Student: The target is a DUF5615 domain-containing protein from Bryobacterales, with this sequence: MRIRFQADADLDPDIGRGILRREPAIDWRPAKGFIADATPDPEVLRFAADNGRVLVSGDVSTIPRHFAAFIATRTSPGVILIPSRATVGYVIEKLLLTWLSWIAEDIENQIWWLPG
The binder is a nanobody, and its starting sequence is: EVQLVESGGGLVQPGGSLRLSCAASGRTISTYDMAWFRQAPGQEREFVAGIDSKGRLLLYADSVRGRFTNSRDNSKNTLYLQMNSLRAEDTAVYYCAAARADDDYFGLYEDDFDYWGQGTLVTVSS

The two are predicted to dock like this:
Amino acid sequence: MRIRFQADADLDPDIGRGILRREPAIDWRPAKGFIADATPDPEVLRFAADNGRVLVSGDVSTIPRHFAAFIATRTSPGVILIPSRATVGYVIEKLLLTWLSWIAEDIENQIWWLPG
Amino acid sequence: EVQLVESGGGLVQPGGSLRLSCAASGRTISTYDMAWFRQAPGQEREFVAGIDSKGRLLLYADSVRGRFTNSRDNSKNTLYLQMNSLRAEDTAVYYCAAARADDDYFGLYEDDFDYWGQGTLVTVSS
């Protein structure tokens, strides 16, 4: 199945807008209206998993440990981690390539790190 | 004190496979987060793959996703990296690294790891 994305609350909204301009077929859910700014990581992970979405997050320091705890008891669609120094254009291109080249089963229960 | 020794490097053609091993001694690795880094000539060490102390967290750099598999066998005190579909860009010295498992975060950067092996060379060339 195609990868479906959930943006974390702190992800630059220009990333989602840019992705959808380039490829409208991508199922991208923004954080605004779905994930409140102060939502704890375990709840963010649960929300993404309940909706069958790969979480896209810049929270490199805390997400990996919470993810490990989460997958001890249930399956996650996966997480893509974005470094703080990555430009919006770089991230858009990497996510487009990911969607084109991989399917949802490939990232299940994994974290993919997108270093610049 | 944890001592780490990598092995399994060598010369391989593009599209080939190698399996790296990292044998640990001095302490069991069961309470340690482990990672592979690599360093090409003239470059800084870069993160390749990480695995937490329990073997649950699998974290990969995007450059190796779908091609490399990180695993650990705590009963043998050993970390493994299965590398498939190798490319010329994968040519590097590969290092095994360890840090005590931390409740707060899993390290992604060289400075996050306390113990290092001496490295094993992987050359991908026709």
Where do the two meet?

Tutor: On the target, the site combines a strand edge (Q110 to L114), helix residues such as R65, F67, A68, I71, A72 and K94, and loop residues including V60, S61 and P64. The binder's CDR2 and the framework just after it run along the strand, where L58, Y60 and D62 pair with it backbone to backbone. Binder D33 and D62 form salt bridges with target R65 and K94. CDR3 covers V60, S61 and W113. Numbering is sequential along each chain. Both the structures and the effects on binding come from a structure prediction model and its scoring of the interface; nothing here is measured.

Student: Start with R56->F in CDR2 together with D104->E in CDR3. What happens?

Tutor: This double mutant is predicted to bind worse, so the parent sequence stays. R56 packs on target I71 and A72, and F56 does too. At 104, both acids only graze target S61, T62 and R65. The contacts don't explain the drop, and the two mutations can't be separated.

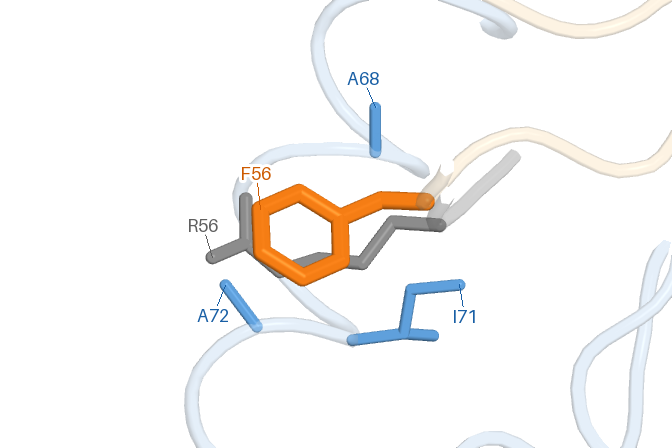
R56->F on the binder near target A68, I71 and A72, with the old side chain gray, the new one orange and target residues blue. Dashes in these pictures mark polar contacts in a single prediction; the description keeps to bonds found in a majority of the models.

Student: Next is L108->V, in CDR3. L108 sits against target V60 and W113.

Tutor: The modelled interface deteriorates markedly, and the parent sequence is kept. V108 has no dependable contact with the target. Valine is shorter than leucine, so it probably fills this greasy spot less well.

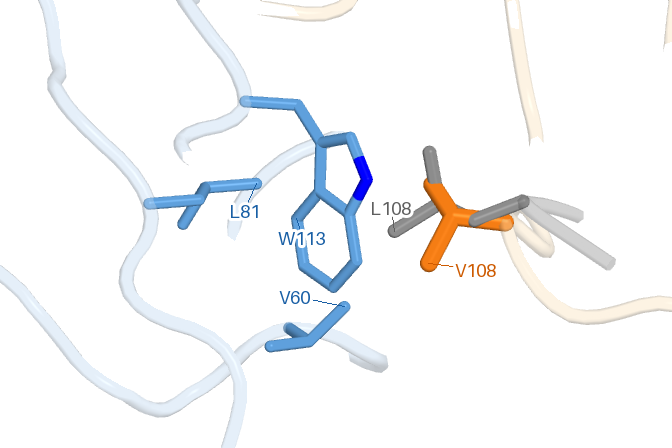
L108->V on the binder near target V60, L81 and W113.

Student: And R56->H, on its own?

Tutor: It is far less likely to bind, by the model, and is not carried forward. Arginine's packing on target I71 and A72 shrinks to a light touch. Histidine is shorter, which may be why it covers these small hydrophobic residues poorly.

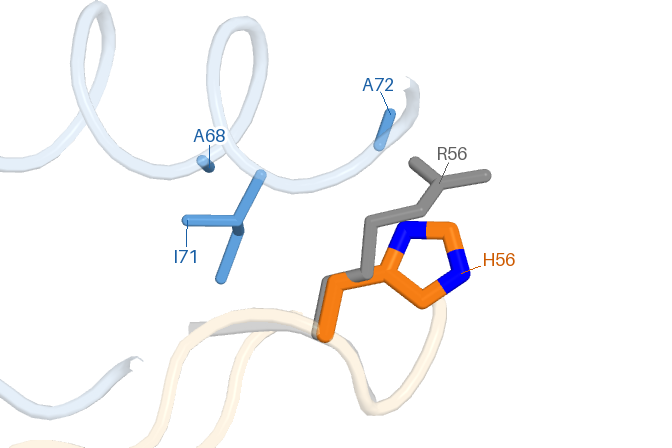
R56->H on the binder near target A68, I71 and A72.

Student: If valine is small for position 108, consider the larger L108->F.

Tutor: That mutation is expected to reduce affinity sharply, so L108 remains. Like valine, F108 loses the settled packing on target V60 and W113. The ring is probably too bulky here, which suggests a spot sensitive to size in both directions.

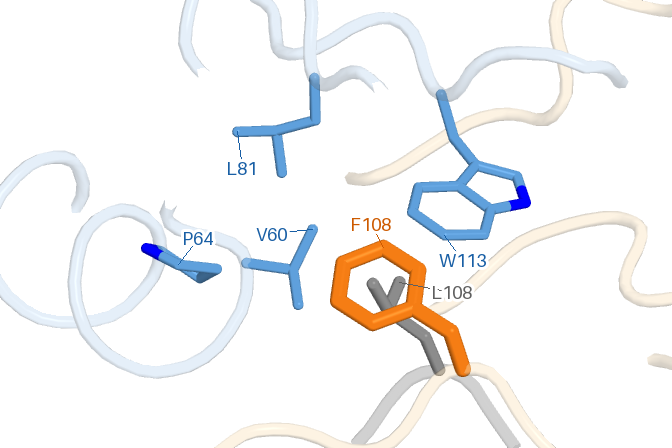
L108->F on the binder near target V60, P64, L81 and W113.

Student: Back to position 104 in CDR3, this time with D104->Y.

Tutor: It is predicted to impair binding, and the parent sequence is unchanged. D104 brushes target S61, T62 and R65; Y104 brushes only S61 and R65. The large ring gains no firm contact in return, and perhaps it simply fits poorly.

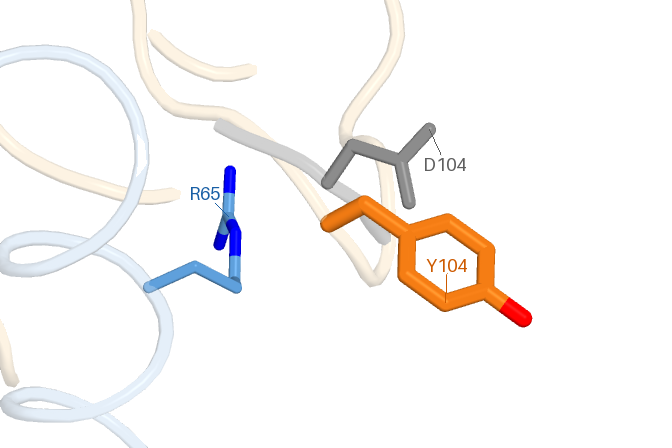
D104->Y on the binder near target R65.

Student: What about D104->T at the same place?

Tutor: This one is predicted to bind better, so T104 joins the parent sequence. Yet T104 makes the same light contacts with target S61, T62 and R65 as the aspartate does. The contacts don't show where the gain comes from. It is notable, though, that losing a negative charge beside target R65 does no harm in the model.

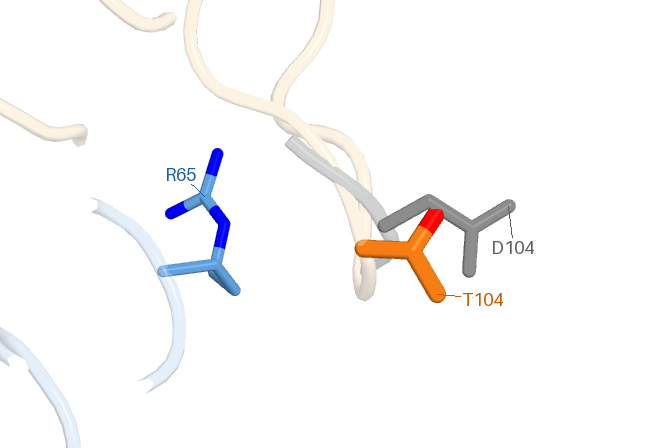
D104->T on the binder near target R65.

Student: Now a pair in CDR3, on the new parent: F106->E with Y109->V. F106 lightly touches target S61, P64 and R65, while Y109 packs on target W113.

Tutor: The modelled interface deteriorates strongly, and neither mutation is kept. Both positions lose their reliable contacts. Two aromatic side chains vanish at once, one for a charged residue and one for a smaller one, so the blame can't be divided.

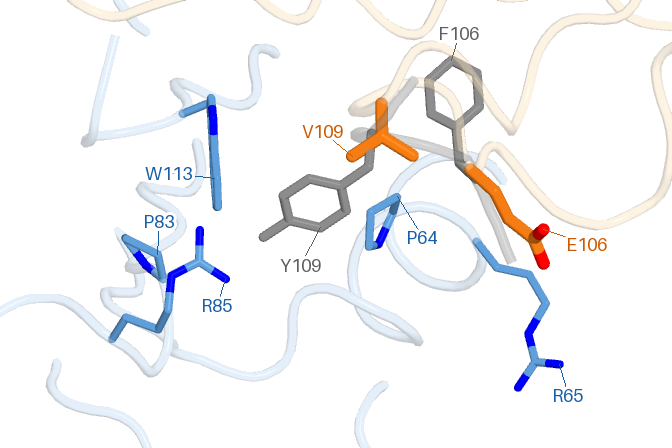
F106->E and Y109->V on the binder near target P64, R65, P83, R85 and W113.

Student: Another pair is L58->M in CDR2 and F106->L in CDR3.

Tutor: This mutant is far less likely to bind, by the model, and the parent sequence stands. L58 shares a backbone-to-backbone hydrogen bond with target I111, and M58 has no clear placement there. L106 also loses the light contacts of F106. Either change, or both, could be responsible.

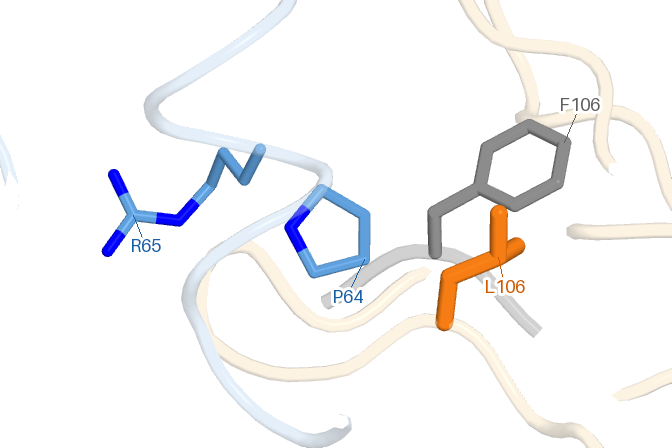
F106->L on the binder near target P64 and R65.

Student: R100->E reverses a charge in CDR3. Does R100 touch the target at all?

Tutor: The mutation is predicted to make binding worse, so R100 stays. Neither side chain has a steady target contact. Elsewhere, binder D62 gains some packing on target K94, which evidently doesn't compensate. The contacts leave the loss unexplained.

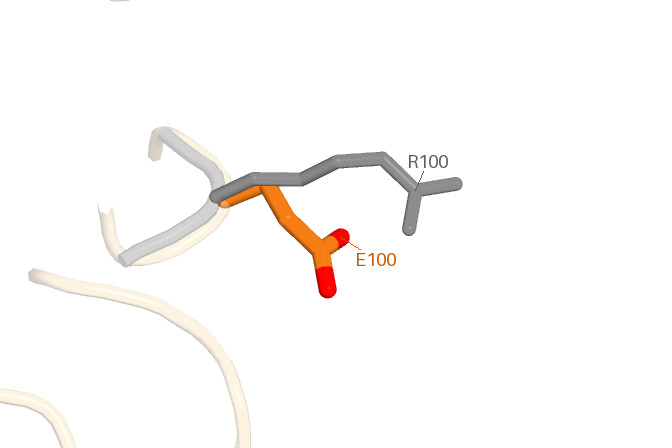
R100->E on the binder, with no target residue close enough to be drawn.

Student: In CDR2, D52 lightly touches target R65 and A68. Try D52->P.

Tutor: Affinity is expected to fall sharply, and the parent sequence holds. P52 keeps the light touches, but its neighbors suffer: binder R56 loses its packing on target A72, and L59 loses its packing on P64. The change also removes a negative charge near target R65, which may contribute.

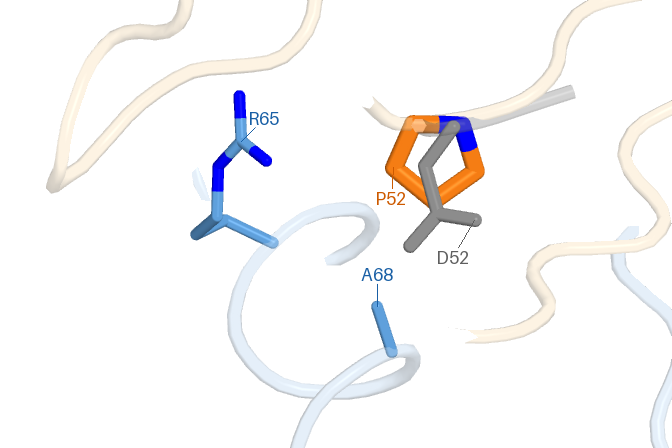
D52->P on the binder near target R65 and A68.

Student: Would D52->I, which avoids proline's rigidity, behave differently?

Tutor: No, it is also predicted to bind far worse, and D52 is retained. I52 has no dependable contact with the target. Since proline and isoleucine both lack the acid's charge, the likeliest shared reason is that a negative side chain suits the area around target R65.

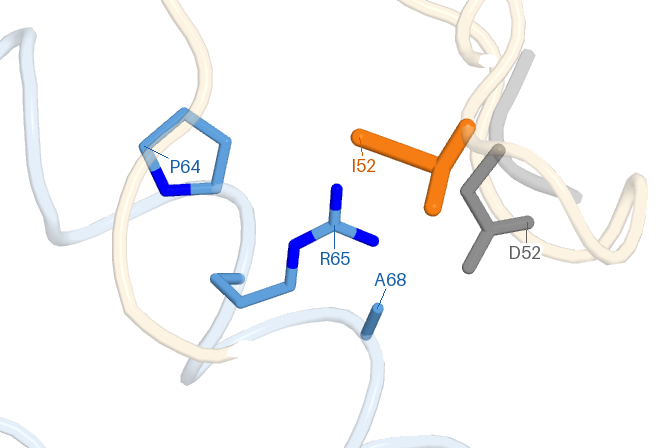
D52->I on the binder near target P64, R65 and A68.

Student: Position 108 again: L108->M, close to leucine in size but more flexible.

Tutor: The model expects a large loss of affinity, so L108 survives again. This case is instructive, because M108 still packs on target V60 and W113 and even adds L81. More contacts don't mean a better prediction. Methionine's flexibility may cost something that leucine's compact shape does not.

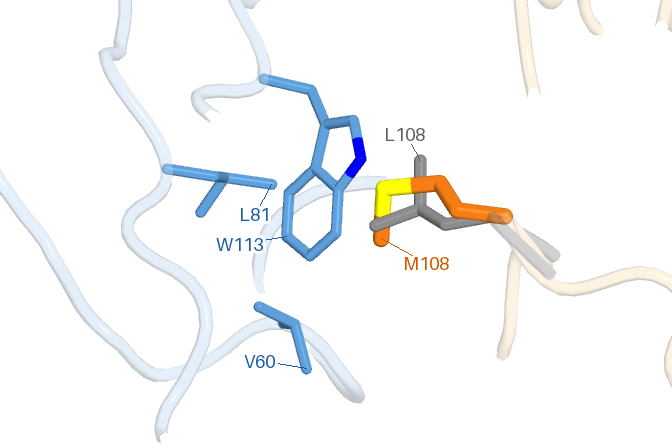
L108->M on the binder near target V60, L81 and W113.

Student: And R56->Y? In the current parent, R56 packs on target A72.

Tutor: The mutant is predicted to bind much worse and is set aside. Y56 finds no settled position against the target. Phenylalanine, in a double mutant, and histidine also fall short here, so a ring seems a poor substitute for arginine's long, flexible chain.

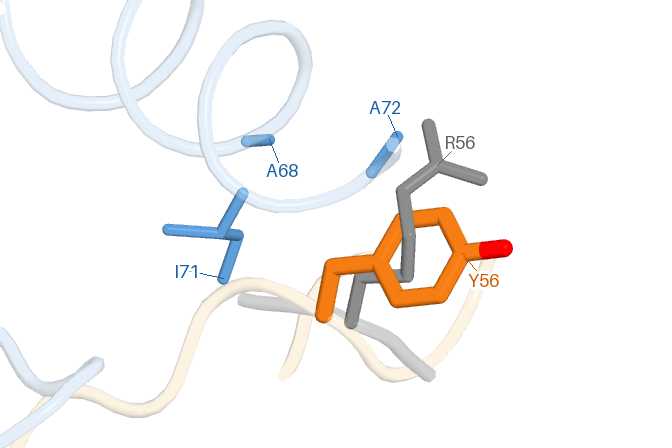
R56->Y on the binder near target A68, I71 and A72.

Student: Take L58->V, alone this time.

Tutor: It is predicted to impair binding, though less severely than many of the others, and L58 stays. The backbone hydrogen bond with target I111 gives way to light touches on Q110 and I111. Binder L57 gains packing on target A68, but that isn't enough. A side chain change can evidently disturb a bond made by the backbone.

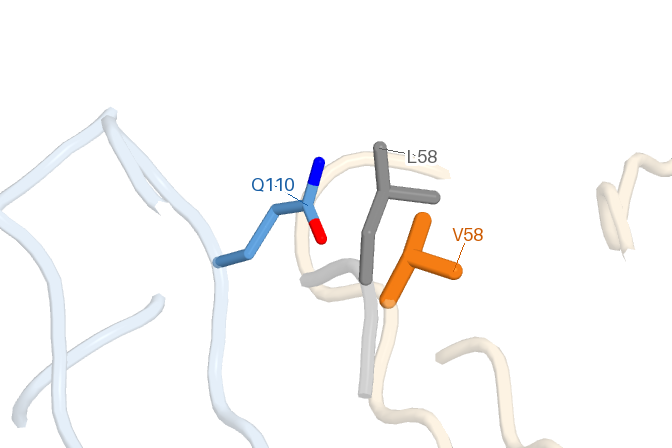
L58->V on the binder near target Q110.

Student: Then L58->S, which is small and polar?

Tutor: The modelled interface deteriorates badly, and the parent sequence is kept. S58 only grazes target I111, and binder Y60 loses its packing on target Q110. Serine gives up most of leucine's greasy bulk, which probably makes it a worse stand-in than valine.

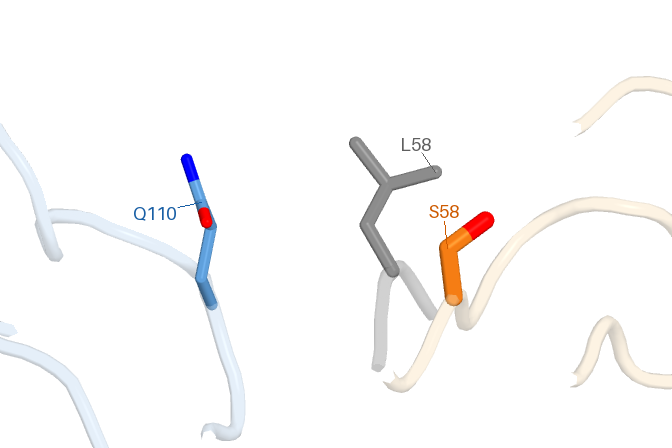
L58->S on the binder near target Q110.

Student: Now Y105->T with D111->G, both in CDR3. Y105 packs on target S61, and its backbone hydrogen-bonds to target R65.

Tutor: Binding is predicted to improve, and both mutations enter the parent sequence. T105 keeps the packing and the backbone hydrogen bond, while position 111 has no steady target contact before or after. The contacts don't reveal the source of the gain, nor which mutation provides it.

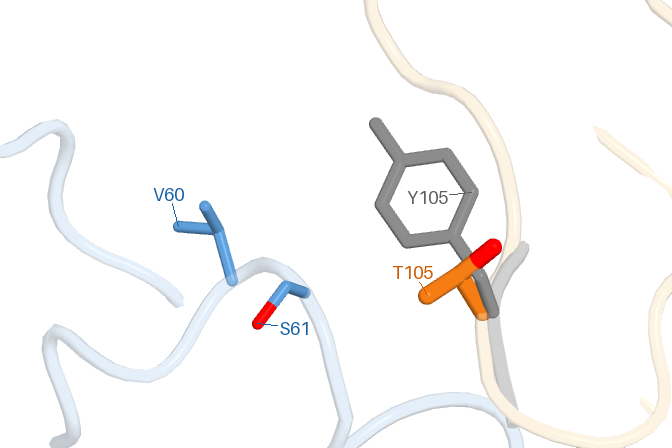
Y105->T on the binder near target V60 and S61.

Student: From that parent, consider T104->R with T105->F.

Tutor: The double mutant is far less likely to bind, by the model, so both threonines remain. R104 touches only target R65, losing S61 and T62. F105 still packs on S61 but loses the backbone hydrogen bond to R65. Two like charges, binder R104 and target R65, probably repel, though the effects of the two mutations stay entangled.

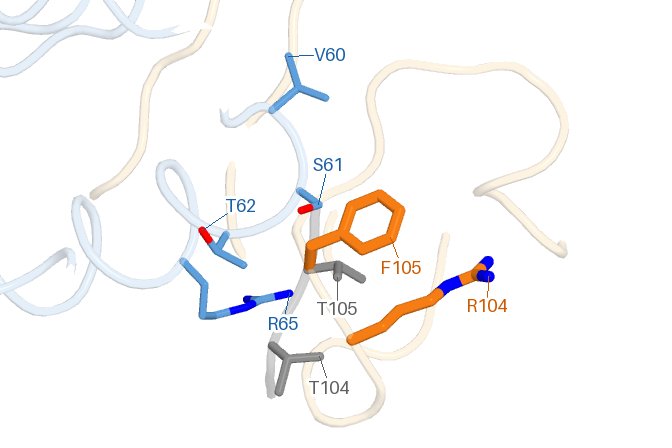
T104->R and T105->F on the binder near target V60, S61, T62 and R65.

Student: What does F113->W do, near the end of CDR3?

Tutor: It is predicted to improve binding, and W113 is carried forward. Neither the phenylalanine nor the tryptophan has a steady target contact, so any benefit must be indirect, and the contacts don't show how it arises.

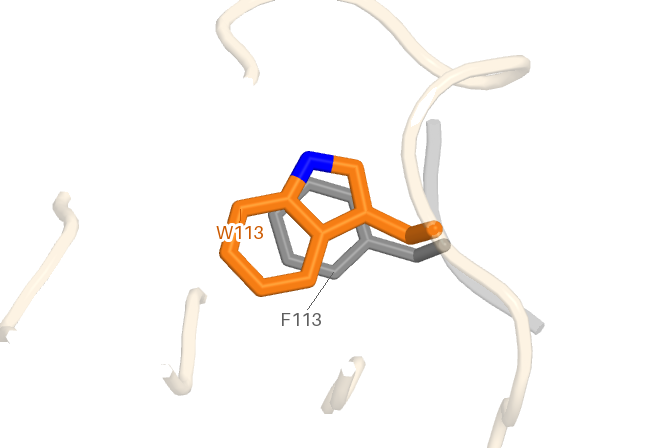
F113->W on the binder, with no target residue close enough to be drawn.

Student: Where does that leave the design?

Tutor: The best design carries D104->T, Y105->T, D111->G and F113->W, and is predicted to bind far better than the start. Its full sequence is: EVQLVESGGGLVQPGGSLRLSCAASGRTISTYDMAWFRQAPGQEREFVAGIDSKGRLLLYADSVRGRFTNSRDNSKNTLYLQMNSLRAEDTAVYYCAAARADDTTFGLYEGDWDYWGQGTLVTVSS

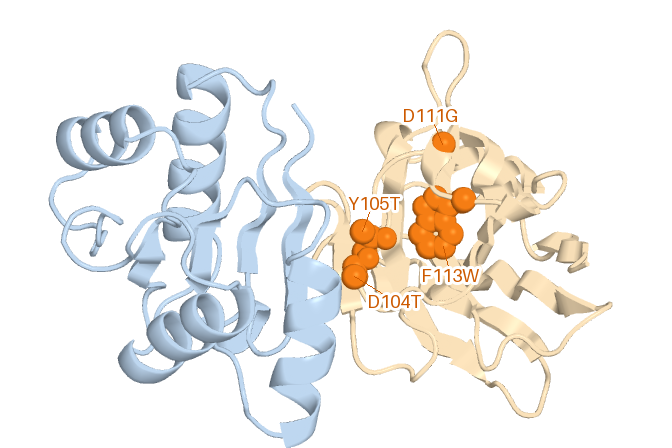
The whole final complex, with the target pale blue, the binder pale orange and the changed side chains as orange spheres.

Student: So what does this target want from a binder?

Tutor: The predictions favor keeping the CDR2 edge intact. Leucine suits position 58, where valine and serine both do worse, and L57 and L59 supply greasy packing on target P64 and I111. Arginine is the best residue tried at 56, and aspartate at 52. The acids D33 and D62 pair with target R65 and K94, although no mutation tests them.

In CDR3, L108 looks least replaceable: smaller, bulkier and more flexible side chains all lose heavily beside target V60 and W113. Position 104 favors small, neutral threonine over aspartate or tyrosine. Threonine at 105 is compatible with a better prediction, but it is tested only alongside D111->G. F106 and Y109 seem worth keeping, with more doubt, since they change only in pairs.

The things to avoid are rings at 56, loss of the acid at 52, and probably added positive charge near target R65. Contact counts alone are a poor guide: L108->M gains a contact and is predicted to fail badly, while F113->W touches nothing and is predicted to help.